Recognition of a MalT-like TPR protein by an antibody Fv

A glutamate projecting from a helix lay at the heart of this site, ringed by polar side chains of the starting antibody. It belonged to a MalT-like TPR region domain-containing protein from Pseudomonadota, of which the sequence below may be a single domain. All structures and binding effects described here were computed, and none was measured in an experiment.

Target: MTPPSLQMDDAVYERLNKLCEAGNQAVAEKRFDAAVTCFNDAWEWVPEPKKDWEASTWILTAIGDCYFRLRDLKSARPVLEYALRCPGGPGNAFVHLRLGQVLLDLGERDAAADELMHAYKGGGAELFAEDDPKYLAFLATRAQL

Starting Fv: VH: EVQLQQSGAELVKAGASVKLSCPASGLFFRFYSSHWVKQRPEQGLEWIGRIEHLRGVTKFDPKFQGKATITADTSSNTAYLQLSSLTSEDTAVYYCARRSGNSFLYWGQGTTLTVSS VL: DIQMTQSSSSFSVSLGDRVTITCKATEDIYKSVAWYQQKPGSAPRLLISGASTLRTGVPSRFSGSGSGKDYTLSITSLQTEDVATYYCQQAYDYPVTFGGGTKLEIK

A model of the two together, with the target as the first chain:
């Protein structure tokens, strides 16, 4: 869905969707390096100002998720932080989850707790179920769940 | 508003190398790509290549592989184009540009490179 | 690689004319075409993106159309400030390629 004040060119939207579909397929096949390439190609297609599009949130989240799964935490962090500044980013439970996990693994424990709590409030324990149990366990040491 | 303020004109001898710069304004430099475009006197536009600032990953037109090197420095928000083994064919204006969708919306003012023999 | 061909390198035109510049791609580029105006000493200026989307601040006498491999930039009621060179460009696939340019000259 485009922002109310912005219209994306149909040709651009179609290409973004195709590139994101290819990226999602690569993720399903656990080819996270290939997925990052697809999503970065999609990011090239986002019109200026990039920060104003819901598509930016989707694409940046996908890139950050792929970097997290590749264990490239230093690349994942800034991408996920930027996603939180795009439409639909603030309060998005999955973005908060991945950023919190990245922060914890980088040793930023207080910031990690804050992000993981946003994720938990938005998605509950089920949101954590597909990942290492250490993240929910850590949150439980910081908050009454 | 993005502003791309390119470095000034260069006069360089054949056989040497040159490094052209494209400083950009803005907090989000590392999430963009910089594109470089060549225009010889009285001739058309040729895309050289681009760099993704965050990953440092490049793509080039095959005609420029071995001639051009593209780098970016996220600490100074600057993209660079280096040209090696300069010849008279390298005399041109070089533009940096930013992609928006399927087009280049923001262009630098261009840097004129003159290669003397 | 996708090549872009503009049919004419120059046109001699009169003020008030309707001018049509054609660009042909070697492959389908799905309307991923941009048109630029360039005046001597200046960087190219984006006029049209996505084959037909007019950029903010570009006069409404400019329009773009086309699909598949064939694309057109039109200028209705030509003005003196429209004297420039016009380029088409595709960025559907890398490498990015431009047409050879079409220079408009007032007779």
């Amino acid at each position: 869905m485009t922002p109310p004040s912005l219209q994306m060119d149909d040709a651009v939207y179609e290409r973004l969707n195709k590139l994101c579909e290819a990226g999602n397929q690569a993720v399903a096949e656990k080819r996270f390096d290939a997925a990052v390439t697809c999503f970065n190609d999609a990011w090239e297609w986002v019109p200026e100002p990039k920060k104003d599009w819901e598509a930016s949130t989707w694409i940046l989240t996908a890139i950050g998720d792929c970097y997290f799964r590749l264990r490239d935490l230093k690349s994942a962090r800034p991408v996920l932080e930027y996603a939180l500044r795009c439409p639909g980013g603030p309060g998005n439970a999955f973005v908060h989850l991945r950023l919190g996990q990245v922060l914890l693994d980088l040793g930023e424990r207080d910031a990690a707790a804050d992000e993981l709590m946003h994720a938990y409030k938005g998605g509950g324990a089920e949101l954590f179920a597909e990942d290492d149990p250490k993240y929910l366990a850590f949150l439980a040491t910081r908050a009454q769940l | 508003e993005v502003q791309l303020q390119q470095s000034g004109a260069e006069l360089v001898k054949a056989g040497a190398s040159v490094k052209l710069s494209c400083p950009a304004s803005g907090l989000f430099f590392r999430f963009y790509s910089s594109h470089w475009v060549k225009q010889r006197p009285e001739q058309g536009l040729e895309w050289i290549g681009r760099i993704e600032h965050l990953r440092g990953v490049t793509k080039f037109d095959p005609k420029f592989q071995g001639k051009a090197t593209i780098t970016a420095d996220t600490s100074s928000n600057t993209a660079y184009l280096q040209l090696s083994s300069l010849t008279s064919e390298d005399t041109a204006v070089y533009y940096c540009a930013r992609r928006s969708g399927n087009s280049f919306l923001y262009w630098g003012q261009g840097t004129t490179l003159t290669v003397s023999s | 690689d996708i090549q872009m061909t503009q049919s004419s390198s120059s046109f001699s035109v009169s003020l008030g004319d309707r001018v049509t510049i054609t660009c042909k791609a070697t492959e389908d580029i799905y309307k991923s075409v941009a048109w630029y105006q360039q005046k001597p000493g200046s960087a190219p200026r984006l006029l049209i993106s996505g084959a037909s989307t007019l950029r903010t601040g570009v006069p409404s006498r400019f329009s773009g159309s086309g699909s598949g491999k064939d694309y057109t930039l039109s200028i209705t009621s030509l003005q003196t400030e429209d004297v420039a060179t016009y380029y088409c460009q595709q960025a559907y696939d890398y490498p990015v390629t431009f047409g050879g340019g079409t220079k408009l000259e007032i007779k």

Numbering runs sequentially along each chain; antibody residues carry VH or VL, and unprefixed residues are the target's. The central glutamate, E44, accepted hydrogen bonds from VH S33, VH H35 and VL Y94. Around it, VH R50 paired with D41, VL D93 paired with R15, and VH F31 lay against W43, P78, V79 and Y82. Each mutant was made from, and compared with, the best design up to that point, called the template.

1. Binding with VL Y92F was predicted to worsen. In CDR-L3, the tyrosine had rested against R15 and made a backbone hydrogen bond to it. Phenylalanine keeps both ring and backbone, yet the mutant could not be placed reliably on the target. The old contacts did not explain why the hydroxyl should matter, and the tyrosine stayed.

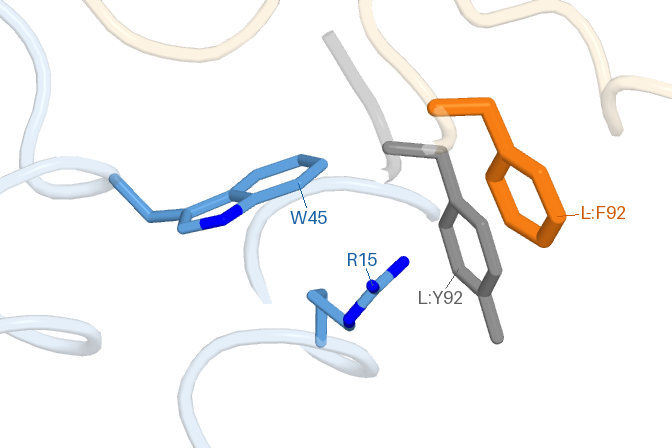
VL Y92F beside R15 and W45, with the old side chain in gray, the new one in orange and target residues in blue. In every panel, a dashed line is a polar contact in that particular model; the text counts only contacts that most of the models share.

2. VH S100D, compared with the template, produced tighter predicted binding. The aspartate in CDR-H3 kept the serine's packing and hydrogen bond to the backbone of E48, and also reached P47. A short carboxylate can be a good acceptor for a loop backbone, which may have outweighed the nearby negative charge. Elsewhere, VH K59 gained a salt bridge to D41, while the contacts of VH R30 with P78 and VL Y94 with E44 lapsed, as did the packing of VH F31 on W43. This mutant became the template.

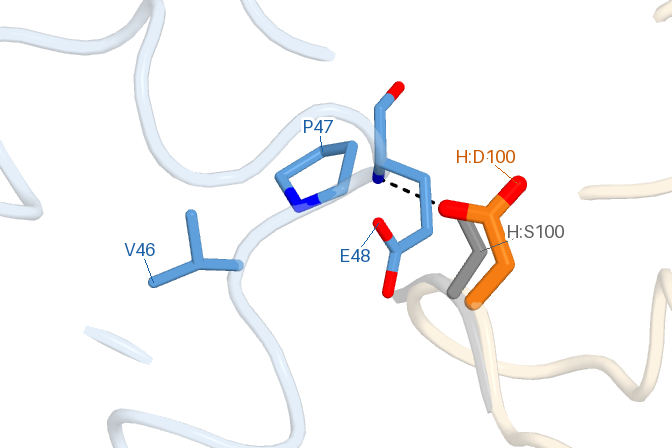
VH S100D beside V46, P47 and E48.

3. The VH E52Y mutant was expected to bind much less strongly. The CDR-H2 glutamate had only grazed N40, so there was little direct contact to lose. No dependable model of the new complex emerged, leaving the decline unexplained, and the template was unchanged.

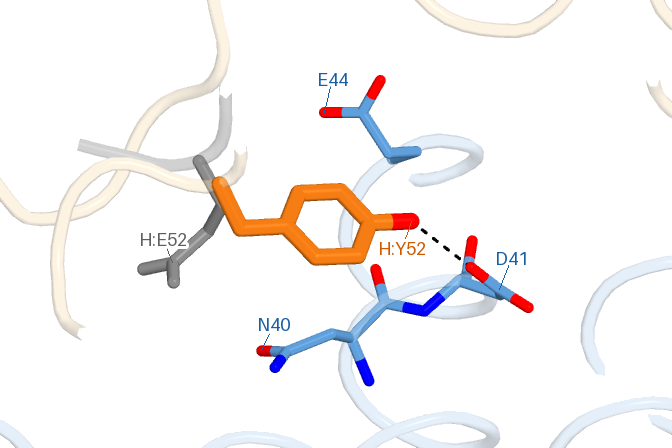
VH E52Y beside N40, D41 and E44.

4. Modelled binding with VL Y92I fell sharply. Isoleucine replaced the flat ring against R15 with a shorter, branched side chain, and the binding geometry became uncertain. Together with the phenylalanine result, this suggested that hydrophobic bulk alone could not stand in for tyrosine. The mutation was dropped.

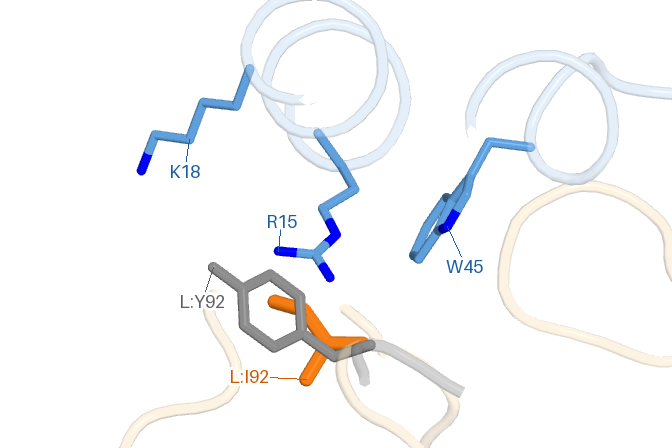
VL Y92I beside R15, K18 and W45.

5. VH S34T, VH E52Y and VL A91V together gave tighter computed binding than the template. VH Y52 now lay across N40 and E44 and hydrogen-bonded to D41, a plausible improvement on placing a glutamate beside acidic residues. Position 34 had no steady target contact before or after, and position 91 still only brushed W45. VH R30 regained P78 and VH N102 reached V12, while the VH K59 salt bridge disappeared. Since VH E52Y alone had fared badly, its companions may have helped accommodate the ring, but no single mutation could be credited. All three were carried forward.

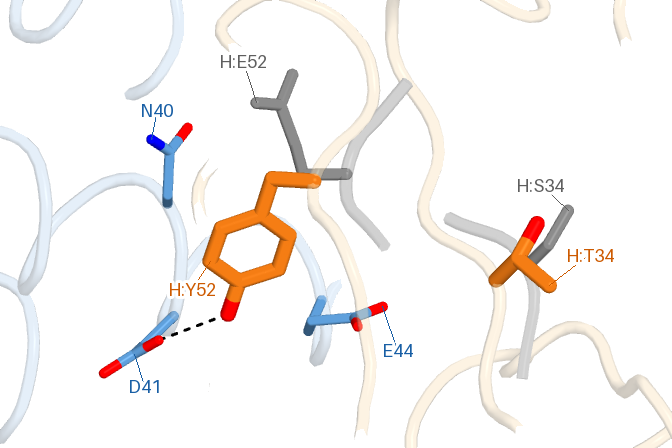
VH E52Y and VH S34T, shown with N40, D41 and E44.

6. The VH R55Y mutant was predicted to bind far more weakly. In the template, this CDR-H2 arginine stretched along Y67 and S75 and formed a salt bridge with D72. Tyrosine offers neither the charge nor the flexible reach, which probably explained why no convincing bound arrangement was found. The arginine was retained.

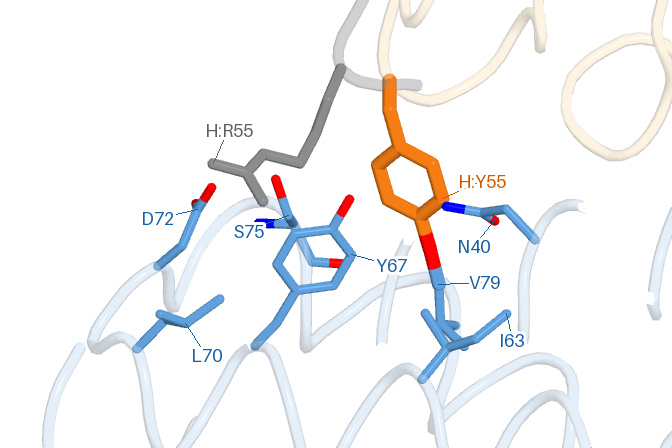
VH R55Y among N40, Y67, L70, D72 and S75.

7. Predicted binding with VH Y32F deteriorated greatly. The CDR-H1 tyrosine had leaned on E48 and K50 and hydrogen-bonded to E48. The mutant's position on the target was unresolved, but removing the hydroxyl presumably left a nonpolar ring between charged residues with no way to bond to either. It was not adopted.

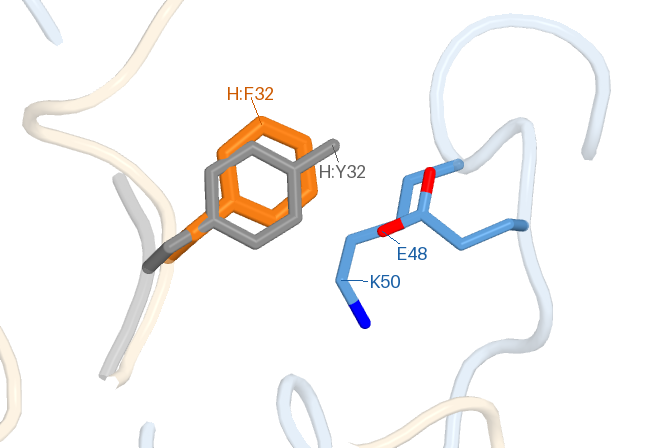
VH Y32F beside E48 and K50.

8. VH V57I, set against the template, produced stronger modelled binding. The CDR-H2 valine had made no consistent contact, whereas isoleucine, longer by one carbon, just reached V36, N40 and Y67. It may have filled a little space at the rim, although such light contact was only a partial explanation. The mutation joined the template.

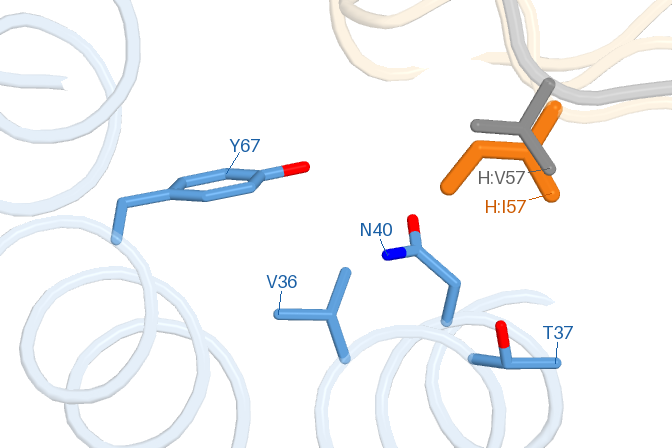
VH V57I beside V36, T37, N40 and Y67.

9. The VH Y32R mutant was expected to bind more strongly. Arginine turned the tyrosine's hydrogen bond with E48 into a salt bridge and still packed against K50, despite bringing like charges close. Read alongside the phenylalanine mutant, this implied that a polar partner for E48 mattered more than an aromatic ring. The arginine was carried forward.

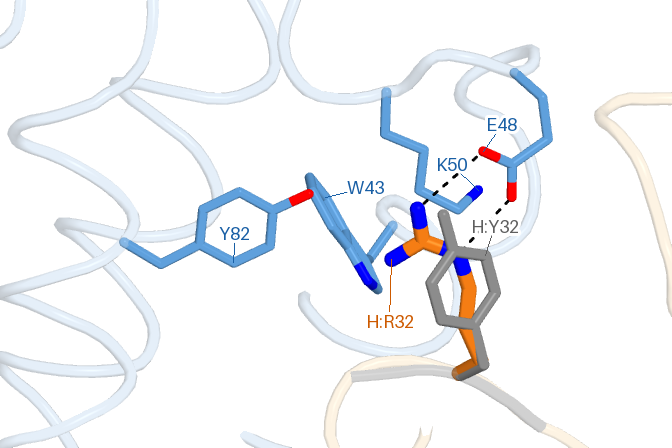
VH Y32R among W43, E48, K50 and Y82.

10. Computed binding with VH D100F worsened markedly. Phenylalanine still touched E48 but lost the hydrogen bond to its backbone, and VH N102 parted from V12. Serine and aspartate had both made that bond, so nonpolar packing appeared a poor substitute for it. The aspartate remained.

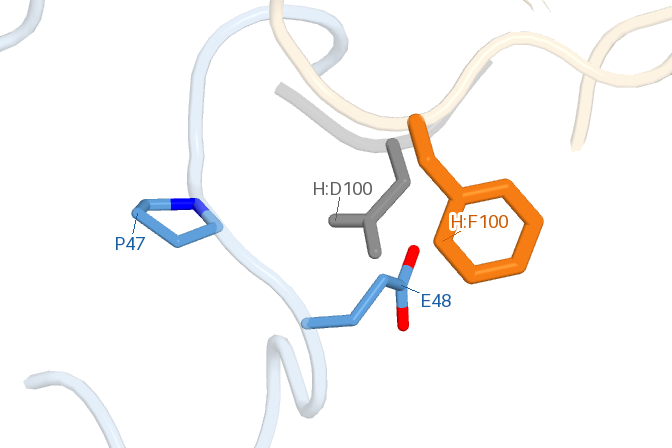
VH D100F beside P47 and E48.

11. VH Y52K produced much looser predicted binding than the template. Lysine kept the packing on N40 and E44 and replaced the hydrogen bond to D41 with a salt bridge. Around E44, VH H35 lost its hydrogen bond while VH R50 gained a salt bridge and VL Y94 a hydrogen bond; VL Y92 also met W45. These gains made the result hard to read from contacts alone. Loss of the rigid ring or rearrangement around E44 may have been costly, and the mutant was set aside.

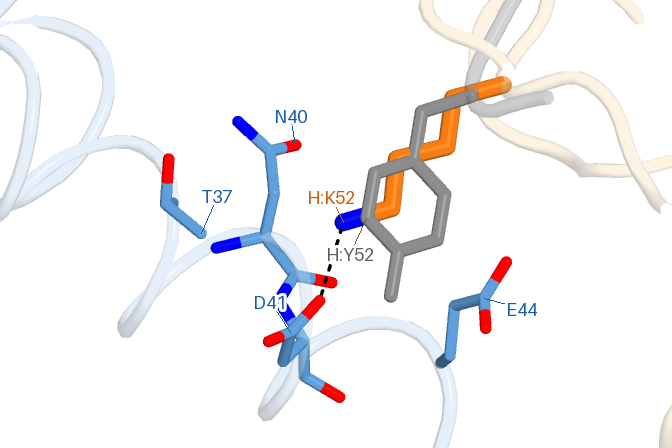
VH Y52K beside T37, N40, D41 and E44.

12. The VH F31P mutant was modelled as a far weaker binder. Proline preserved the backbone hydrogen bond to W43 and packed against W43 and L60, but gave up the phenylalanine's patch of P78, V79 and Y82. The damage spread along CDR-H1: VH F28 left Y82, and VH R32 lost both E48 and K50. The large ring probably helped seat the whole loop, and it was kept.

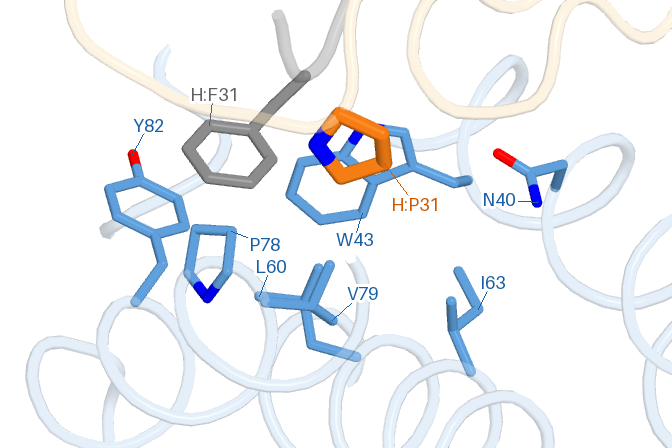
VH F31P among W43, L60, P78, V79 and Y82.

13. Binding with VH R99P was predicted to decline steeply. Both residues packed on E44, and VL V91 even gained firmer contact with W45, so the contacts offered no clear cause. Proline may have constrained CDR-H3, or the positive charge may have been useful near the acidic surface. The template stood.

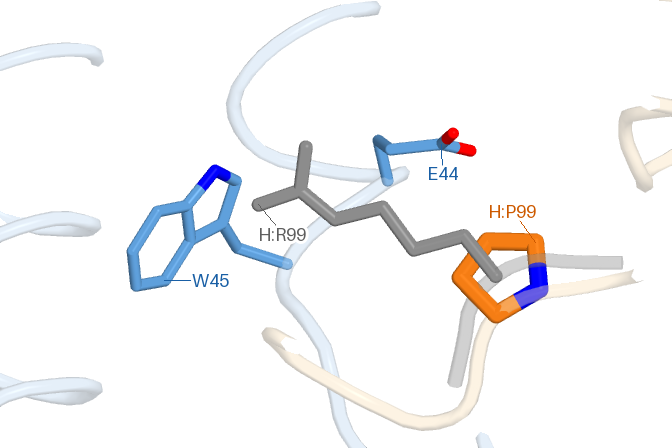
VH R99P beside E44 and W45.

14. VH F31L, VH R32M and VL Y92L in combination gave far looser computed binding than the template. VH L31 kept the bond to W43 and the packing on V79 and Y82 but missed P78. VH M32 lost the E48 salt bridge and all steady contact, while VL L92 preserved the tyrosine's interactions with R15. VH D100 regained P47, and VH N102 left W45. The lost salt bridge was a plausible contributor, but the effects could not be separated, and none of these mutations was kept.

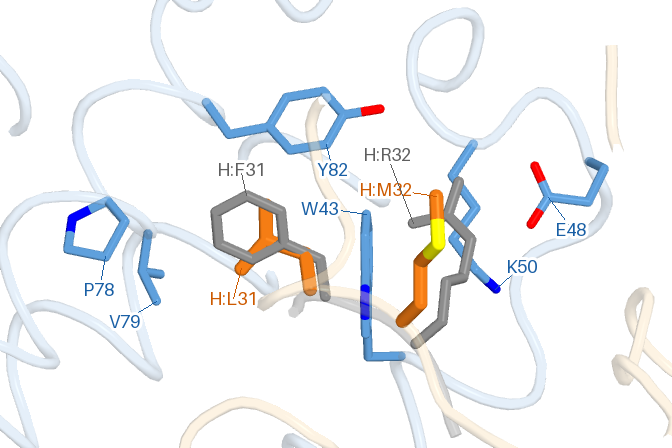
VH F31L and VH R32M among W43, E48, K50, P78, V79 and Y82.

15. The VH D100R mutant was expected to bind much more weakly. A positive charge might seem suited to E48, but the aspartate had been bonding to that residue's backbone, and with arginine the model settled on no trustworthy complex. As with phenylalanine, a large side chain seemed ill suited to a position where short polar ones had served. The mutation was discarded.

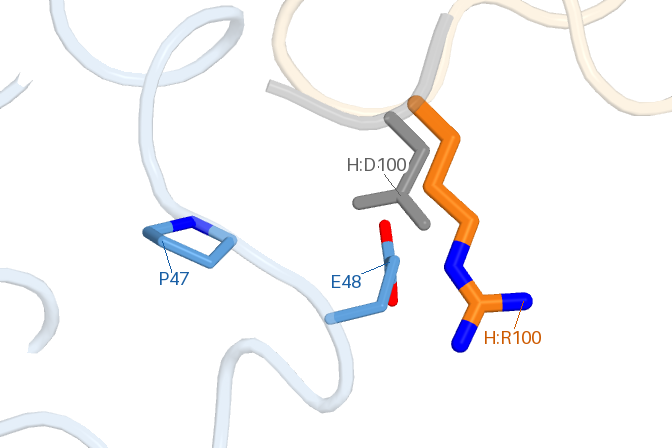
VH D100R beside P47 and E48.

The best design overall was mutant 9, carrying VH Y32R, S34T, E52Y, V57I and S100D with VL A91V. Its interface was modelled with confidence, and its predicted binding was far better than that of the starting Fv.

Final Fv: VH: EVQLQQSGAELVKAGASVKLSCPASGLFFRFRSTHWVKQRPEQGLEWIGRIYHLRGITKFDPKFQGKATITADTSSNTAYLQLSSLTSEDTAVYYCARRDGNSFLYWGQGTTLTVSS VL: DIQMTQSSSSFSVSLGDRVTITCKATEDIYKSVAWYQQKPGSAPRLLISGASTLRTGVPSRFSGSGSGKDYTLSITSLQTEDVATYYCQQVYDYPVTFGGGTKLEIK

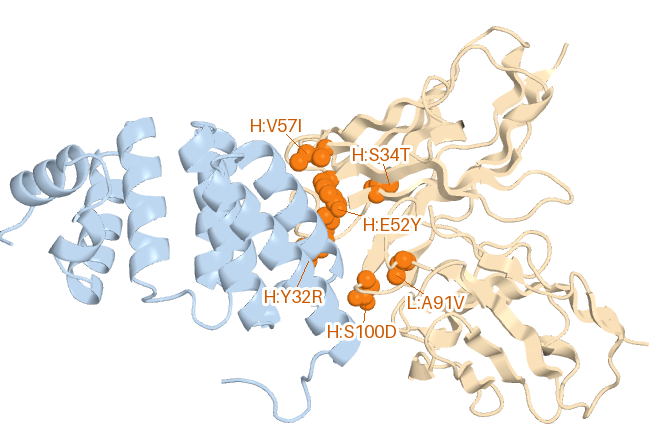
The final complex, with the target in pale blue, the Fv in pale orange and side chains that differ from the start as orange spheres.

The predictions favored polar partners for the target's acidic residues: arginine at VH 32 for E48, at VH 50 for D41 and at VH 55 for D72, with VH S33 and VH H35 bonding to E44. The E48 backbone was best served by a short acceptor, aspartate, at VH 100. The patch of P78, V79 and Y82 favored phenylalanine at VH 31, and the rim near V36 favored isoleucine over valine at VH 57. Tyrosine suited VH 52 in the company of VH T34 and VL V91, while VL Y92 and VL D93 held R15. The models disfavored proline at VH 31 or 99, bulk at VH 100, a nonpolar residue at VH 32, and replacement of VH R55 or VL Y92. Charge matching alone was not enough, as lysine at VH 52 and arginine at VH 100 showed.